The target is an alpha/beta hydrolase fold-3 domain-containing protein from Mycolicibacterium.

Target sequence: MESLQRHVRGVRETTALVAGVPVRRFRPARTGAGLIFHVHGGAFVAGSSLAARAHSQLASSHDVELVSVDYRLAPEHPFPAGLDDLWAVYSEVARDRPTVIVGESAGGGLAMSLVRRVLDRGAAAPEGLVTMFPWADLTNTSDSFLRNEHRDLLSRKGLSRSAVAYAGDHDLTNPLVSPLYGPLQTFLQR

Starting minibinder: MEILIIIFSPSPPPRRLGRFLGIALDLLLMVLEDDDDDDFDFKITIIRRSGPSSYSRSRFRIRRRR

This is the structural model for those sequences.
């Protein structure tokens, strides 16, 4: 059951649980079968589905639902908790729906890891993936990499602490932690 | 700054822009309109993947004015 409703410019925003995971859903007045699956940024340690409000008119313009996931965050829940949450929600909401996965910054990296998991498990691929400024190599903490959206979270020391907190006991080069280091590298040709 | 777009649809693609390409274009425009930082160089990589070993790649650059 959905709780709390908000309407902005003809888009209904609600919160819900999907597979036990909190989500925020954006449903324009005219909603077709398509889905935008949104993965927020915040260096794996911050952020929420509230970030998807910036995309509510995108959903309206294309007559699709947008679902943004409040996945579990580090340090309280290191890798793979957040990825597991994304997978659980995706498996339910994207079933039999043409889907575009969208992620920014750390959410871009997570979106790439999600696609890897989708393909590895033989599930149907989304129609596409759009990542903006993805943090896909957690060994890379250069300031220019994430500077434009989360400056207070993007100091070199802050980024290093976030990467360690997210990875937990896993190597930063693990391809589900840093998607640039796995088979997804064929998508990221240099 | 980098934007990566990956398309997972059978080859050949639809003749007109599909919903996915429309969404991707609008996201790009939103980024360009919100960013008034004059010292950026946007690199856009589009990968069309139709199978495990079947893909093509296109690259675009949108440069800031000096």
């Amino acid at each position: 059951m959905e709780s709390l409703q908000r309407h902005v410019r003809g888009v209904r925003e609600t919160t819900a649980l999907v597979a036990g995971v909190p989500v925020r859903r954006f449903r324009p007045a005219r909603t077709g079968a398509g889905l935008i699956f949104h993965v927020h940024g915040g260096a794996f340690v911050a952020g929420s589905s509230l970030a998807a409000r910036a995309h509510s008119q995108l959903a309206s313009s294309h007559d699709v639902e947008l679902v943004s996931v409040d996945y579990r965050l580090a340090p309280e829940h290191p890798f793979p908790a957040g990825l597991d949450d994304l997978w659980a929600v995706y498996s339910e909401v994207a079933r039999d729906r043409p889907t575009v996965i969208v992620g920014e910054s750390a959410g871009g990296g997570l979106a790439m890891s999600l696609v890897r998991r989708v393909l590895d498990r033989g599930a149907a691929a989304p129609e596409g993936l759009v990542t903006m400024f993805p943090w896909a190599d957690l060994t890379n903490t250069s300031d220019s990499f994430l500077r434009n959206e989360h400056r207070d979270l993007l100091s070199r020391k802050g980024l290093s602490r976030s990467a360690v907190a997210y990875a937990g006991d896993h190597d930063l080069t693990n391809p589900l932690v840093s998607p640039l280091y796995g088979p997804l590298q064929t998508f990221l040709q240099r | 700054m980098e934007i990566l777009i990956i398309i997972f649809s059978p080859s050949p693609p639809p003749r007109r822009l599909g919903r996915f390409l429309g969404i991707a274009l609008d996201l790009l425009l939103m980024v360009l309109e919100d960013d008034d930082d004059d010292d950026f160089d946007f690199k856009i990589t589009i990968i069309r993947r139709s199978g495990p070993s079947s893909y093509s790649r296109s690259r675009f650059r949108i440069r800031r004015r000096r």

All structures and outcomes here are computed predictions, not laboratory measurements.

## Variant 1: F40V

True or false: F40V would boost the binder's predicted affinity.

Prediction: False; modelled affinity stays about level. Neither side chain at this position in the binder's second strand makes steady contact with the target. The starting design remains the running best.

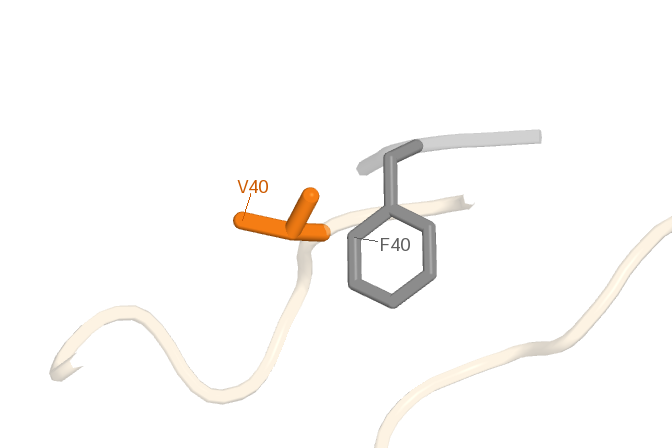
F40V, with the old side chain gray and the new one orange; target residues, blue when shown, are too distant to appear. The close-ups each come from a single predicted structure, whose polar contacts are dashed; a bond that most other predictions lack is treated as absent in the text.

## Variant 2: E2K

Is predicted binding lower or higher after E2K?

Prediction: Lower. E2, in the binder's first strand, forms a backbone hydrogen bond with target F133, whereas the variant cannot be placed reliably. A backbone contact alone does not explain the drop.

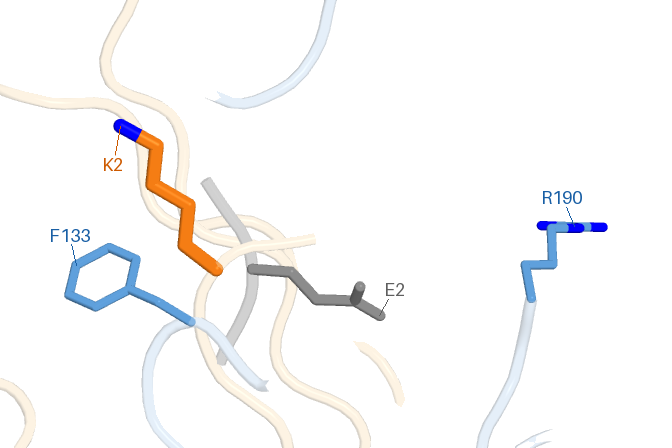
E2K beside target F133 and R190.

## Variant 3: E2R and Y55E

If the running best acquires E2R and Y55E, which way would binding move?

Prediction: Probably nowhere; computed binding stays flat. Binder R2 keeps the backbone bond and packs against target F133, while binder M1 and F42 lose touch with that ring. Position 55, in the binder's third strand, has no steady contact before or after.

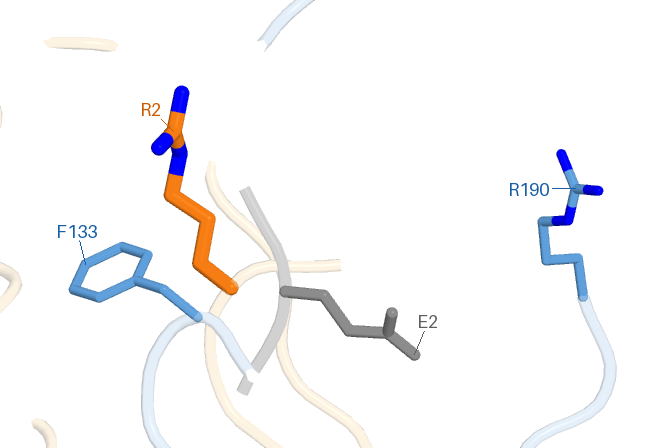
E2R beside target F133 and R190.

## Variant 4: R57L

Does R57L improve complementarity with the target?

Prediction: No, predicted binding is essentially unchanged. Binder R57, in the third strand, only grazes target Q189, and leucine makes no lasting contact, so there is probably little to lose in this design.

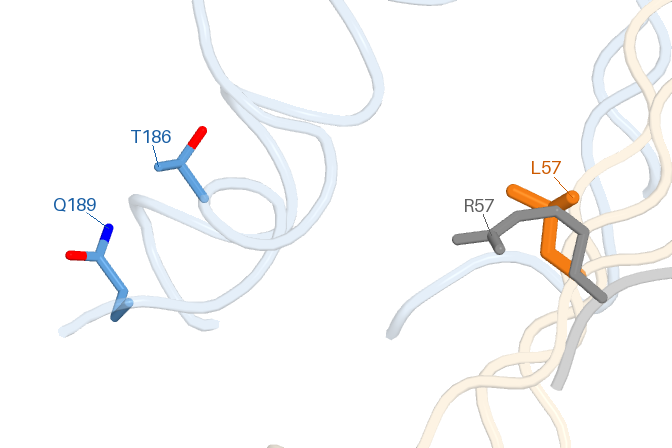
R57L near target T186 and Q189.

## Variant 5: I5L

True or false: I5L would raise predicted affinity.

Prediction: False; it stays about level. Both isomers rest against target V130 from the binder's first strand, suggesting that either hydrophobic shape serves.

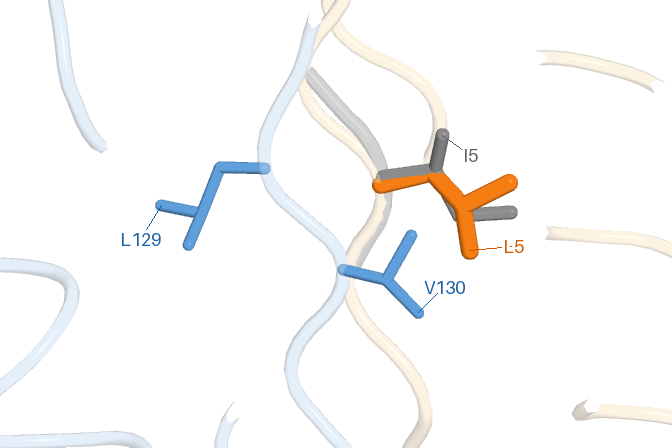
I5L with target L129 and V130.

## Variant 6: F8P

Is modelled binding lower or higher after F8P?

Prediction: Higher. In the loop after the binder's first strand, F8 contacts target V115 and P126 through L129, with a backbone hydrogen bond to E127. Proline, lacking an amide hydrogen, gives up that bond and sits against target A125 and P126. Binder F20 gains target E127 and L129, though some packing around M132 and F133 is lost. Proline may help by stiffening the loop. F8P is carried forward.

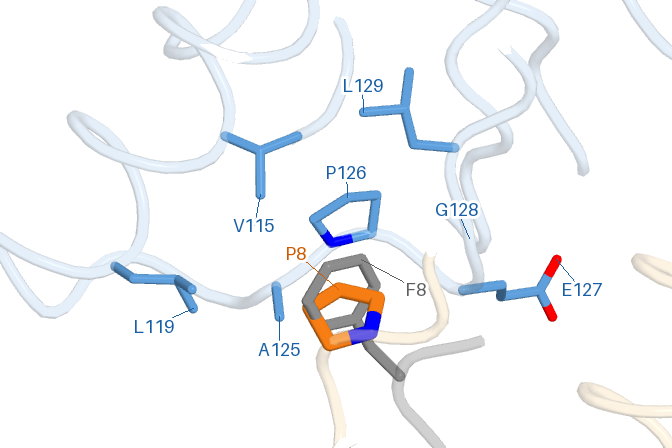
F8P among target V115, L119 and A125 through L129.

## Variant 7: P12L

Suppose the running best acquires P12L: where would binding go?

Prediction: Upward, most likely, and by a large computed margin. Binder loop residue P12 has no steady partner, but the longer leucine reaches target E127. Binder L27 also regains target M132, and binder R49 hydrogen-bonds to the backbone of target L188. Added reach and a freer backbone may both contribute. P12L is kept.

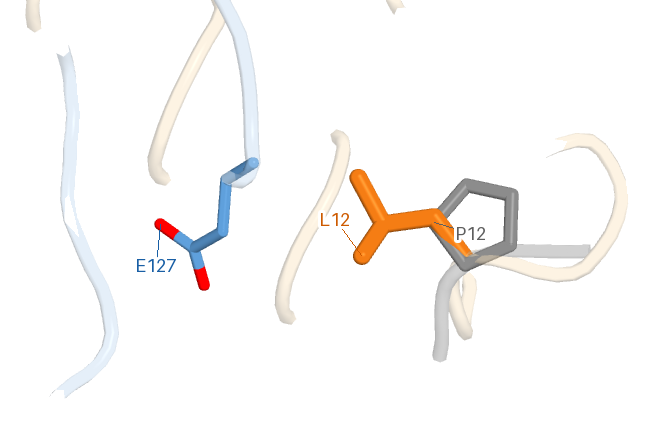
P12L beside target E127.

## Variant 8: I6E and F20V

Do I6E and F20V improve complementarity at the interface?

Prediction: Yes, predicted binding improves. In the binder's first strand, E6 keeps the backbone bond and packing with target L129, trades F187 for L184, and adds a salt bridge to target R116. In the binder's helix, the smaller V20 retains target E127 and G128 but releases V100, L129 and V130; binder A24 now meets V130. The charge pair is a plausible cause, but neither change is tested alone. Both join the running best.

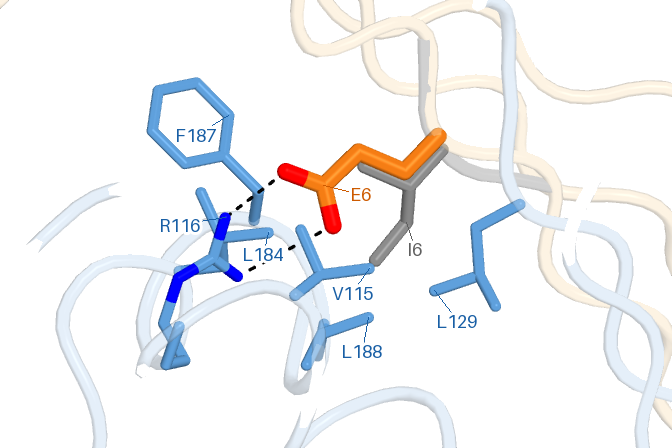
I6E with target R116, L129, L184 and F187.

## Variant 9: P8M and R57I

True or false: P8M with R57I would boost expected affinity.

Prediction: False; expected affinity goes down. Binder M8 spreads onto target L119, E127 and G128 and restores the backbone bond to E127. Binder R57 by now packs against target F187 and R190 and hydrogen-bonds to their backbones, all of which isoleucine loses. The salt bridge from binder R19 to target E127 also goes. Either change could be responsible.

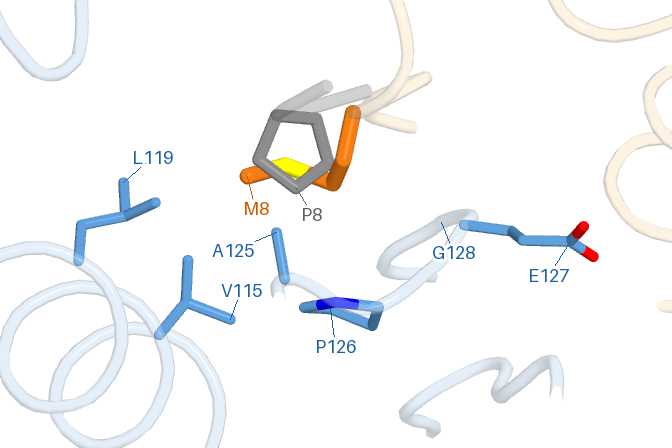
P8M among target V115, L119 and A125 through G128.

## Variant 10: G22T

Is computed binding lower or higher after G22T?

Prediction: Much lower. G22, in the binder's helix, just brushes target H62, and with threonine no dependable binding arrangement emerges. A branched side chain may crowd this spot or disturb the helix.

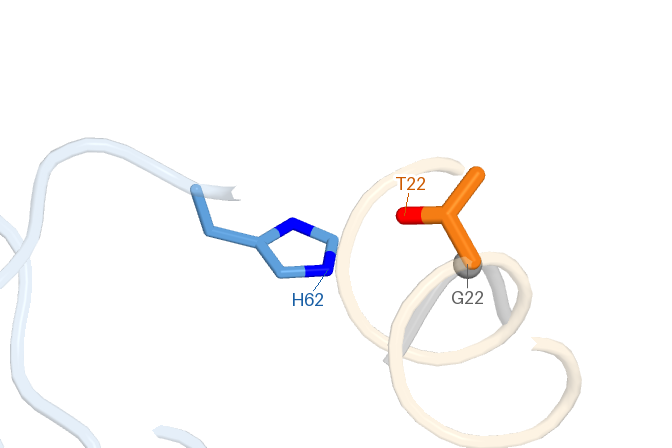
G22T beside target H62.

## Variant 11: I7E

Were the running best to acquire I7E, which direction would binding move?

Prediction: Steeply downward, in the model. Binder I7, in the first strand, only skims target E127 and G128; glutamate holds no steady contact. The binder shifts, and its first three residues lose their contacts with target M132 and F133. Isoleucine may be supporting the strand's position.

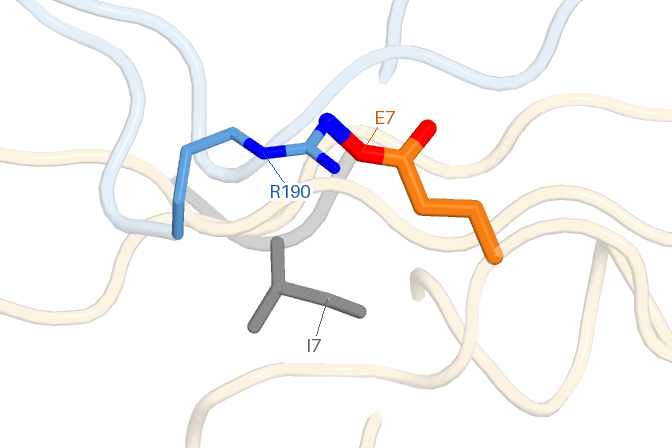
I7E near target R190, with the old binder laid onto the new pose.

## Variant 12: E2I

Does E2I improve the fit to the target?

Prediction: No, modelled binding worsens greatly. Binder E2 pairs with target F133 through the backbone, and the isoleucine variant finds no convincing placement. The contacts do not explain why isoleucine and lysine fare poorly while arginine, alongside Y55E, is tolerated.

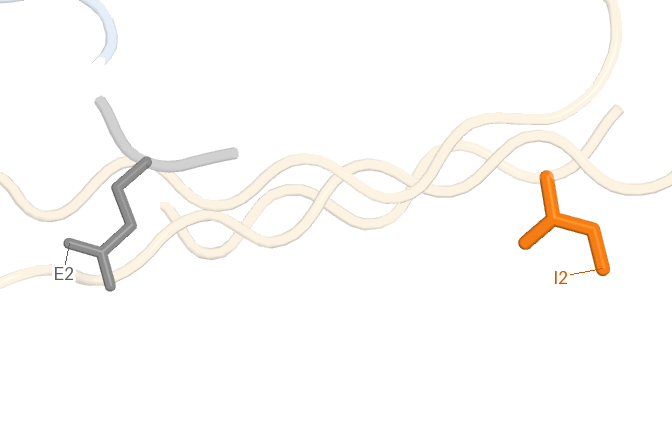
E2I laid onto the earlier design's pose, with no target residue close enough to draw.

## Variant 13: L4E and R57L

True or false: L4E with R57L would increase predicted affinity.

Prediction: False; it falls sharply. Binder L4 lies against target M112 and L188 and hydrogen-bonds to T131 through its backbone; E4 keeps none of this. Binder L57 touches target L184 in place of F187 and R190. The binder shifts, losing the contacts of its first three residues. Charge in a hydrophobic site is a likely cost, though R57L may contribute.

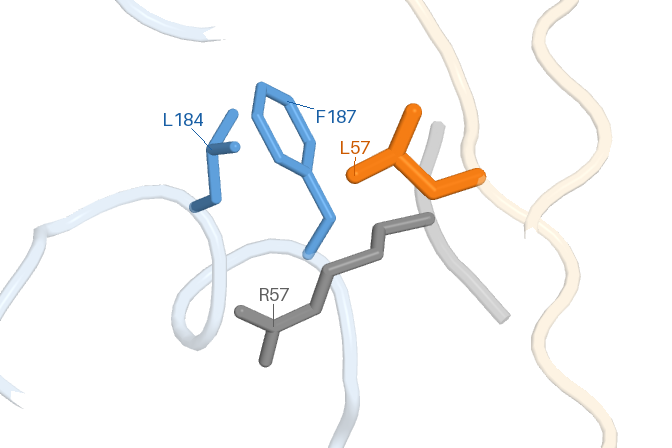
R57L near target L184 and F187, with the old binder laid onto the new pose.

## Variant 14: I47L and R57K

Is predicted binding lower or higher after I47L and R57K?

Prediction: Neither; essentially the same. L47, in the binder's second strand, covers target L184, F187 and L188 just as isoleucine does. Binder K57 keeps the hydrogen bond to target F187 but loses arginine's other contacts and sits near the like charge of target R190. The running best stands.

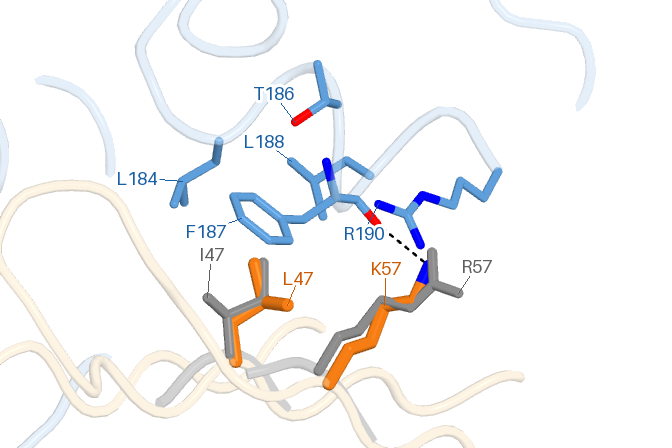
I47L and R57K with target L184, F187, L188 and R190.

## Variant 15: I3M

If the running best takes on I3M, where would binding move?

Prediction: Far downward, as computed. Binder I3 nestles against target M132, whereas methionine finds no steady partner. Binder F42 picks up target M132 and F133, and binder V31 loses F133. Beta-branched isoleucine probably holds the first strand in shape better than flexible methionine.

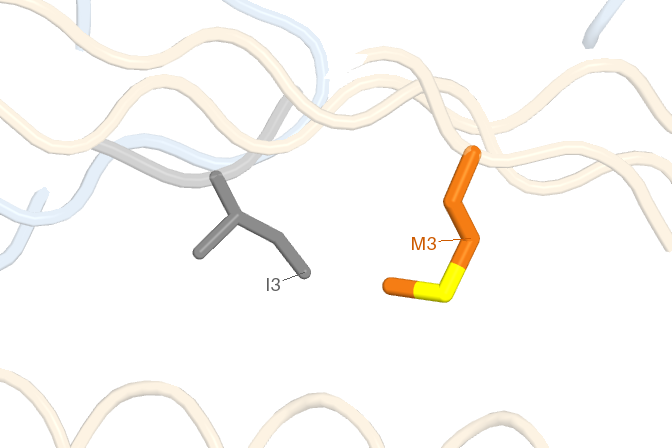
I3M, with the old binder laid onto the new pose and no target residue near enough to show.

## Variant 16: L4E and Y55F

Do L4E and Y55F improve complementarity?

Prediction: No, predicted binding is far worse. Binder position 4 again loses target M112, T131 and L188, and the start of the strand comes away as the binder shifts. The ring at binder position 55 moves from target L184 and F187 to L119 and A125. The repeated pattern points toward L4E, although it is never tested alone.

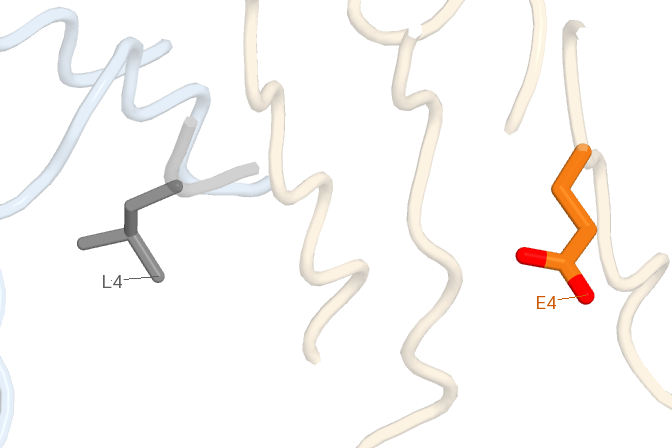
L4E, with the old binder laid onto the new pose and no target residue within drawing range.

## What the target wants

The overall best is variant 8, carrying I6E, F8P, P12L and F20V. It is predicted to bind far better than the start, with a confidently modelled interface.

Final sequence: MEILIEIPSPSLPPRRLGRVLGIALDLLLMVLEDDDDDDFDFKITIIRRSGPSSYSRSRFRIRRRR

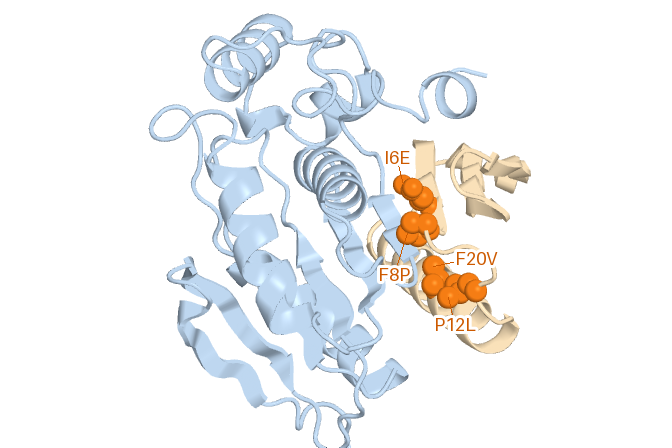
The final complex, with the target pale blue, the binder pale orange and the changed side chains as orange spheres.

The predictions favor a first strand whose positions 2, 4 and 6 pair with the backbone of target F133, T131 and L129. Its favored side chains are isoleucine at 3 against target M132, leucine at 4 against M112 and L188, and glutamate at 6 facing R116, a gain seen together with binder V20. In the following loop, they favor proline at 8 and leucine at 12.

The binder's helix sets hydrophobic I23, A24 and L27 against the target surface around L58, V100 and V130, while binder R16 and R19 form salt bridges with target E127. Binder I47, Y55 and R57 cover the target's L184 to R190 stretch, where leucine at 47 with lysine at 57 is tolerated.

The predictions disfavor lysine or isoleucine at binder position 2, methionine at 3, glutamate at 7 and probably at 4, threonine at 22, and P8M combined with R57I. As binder I7 and G22 show, a residue with little target contact is not necessarily free to change.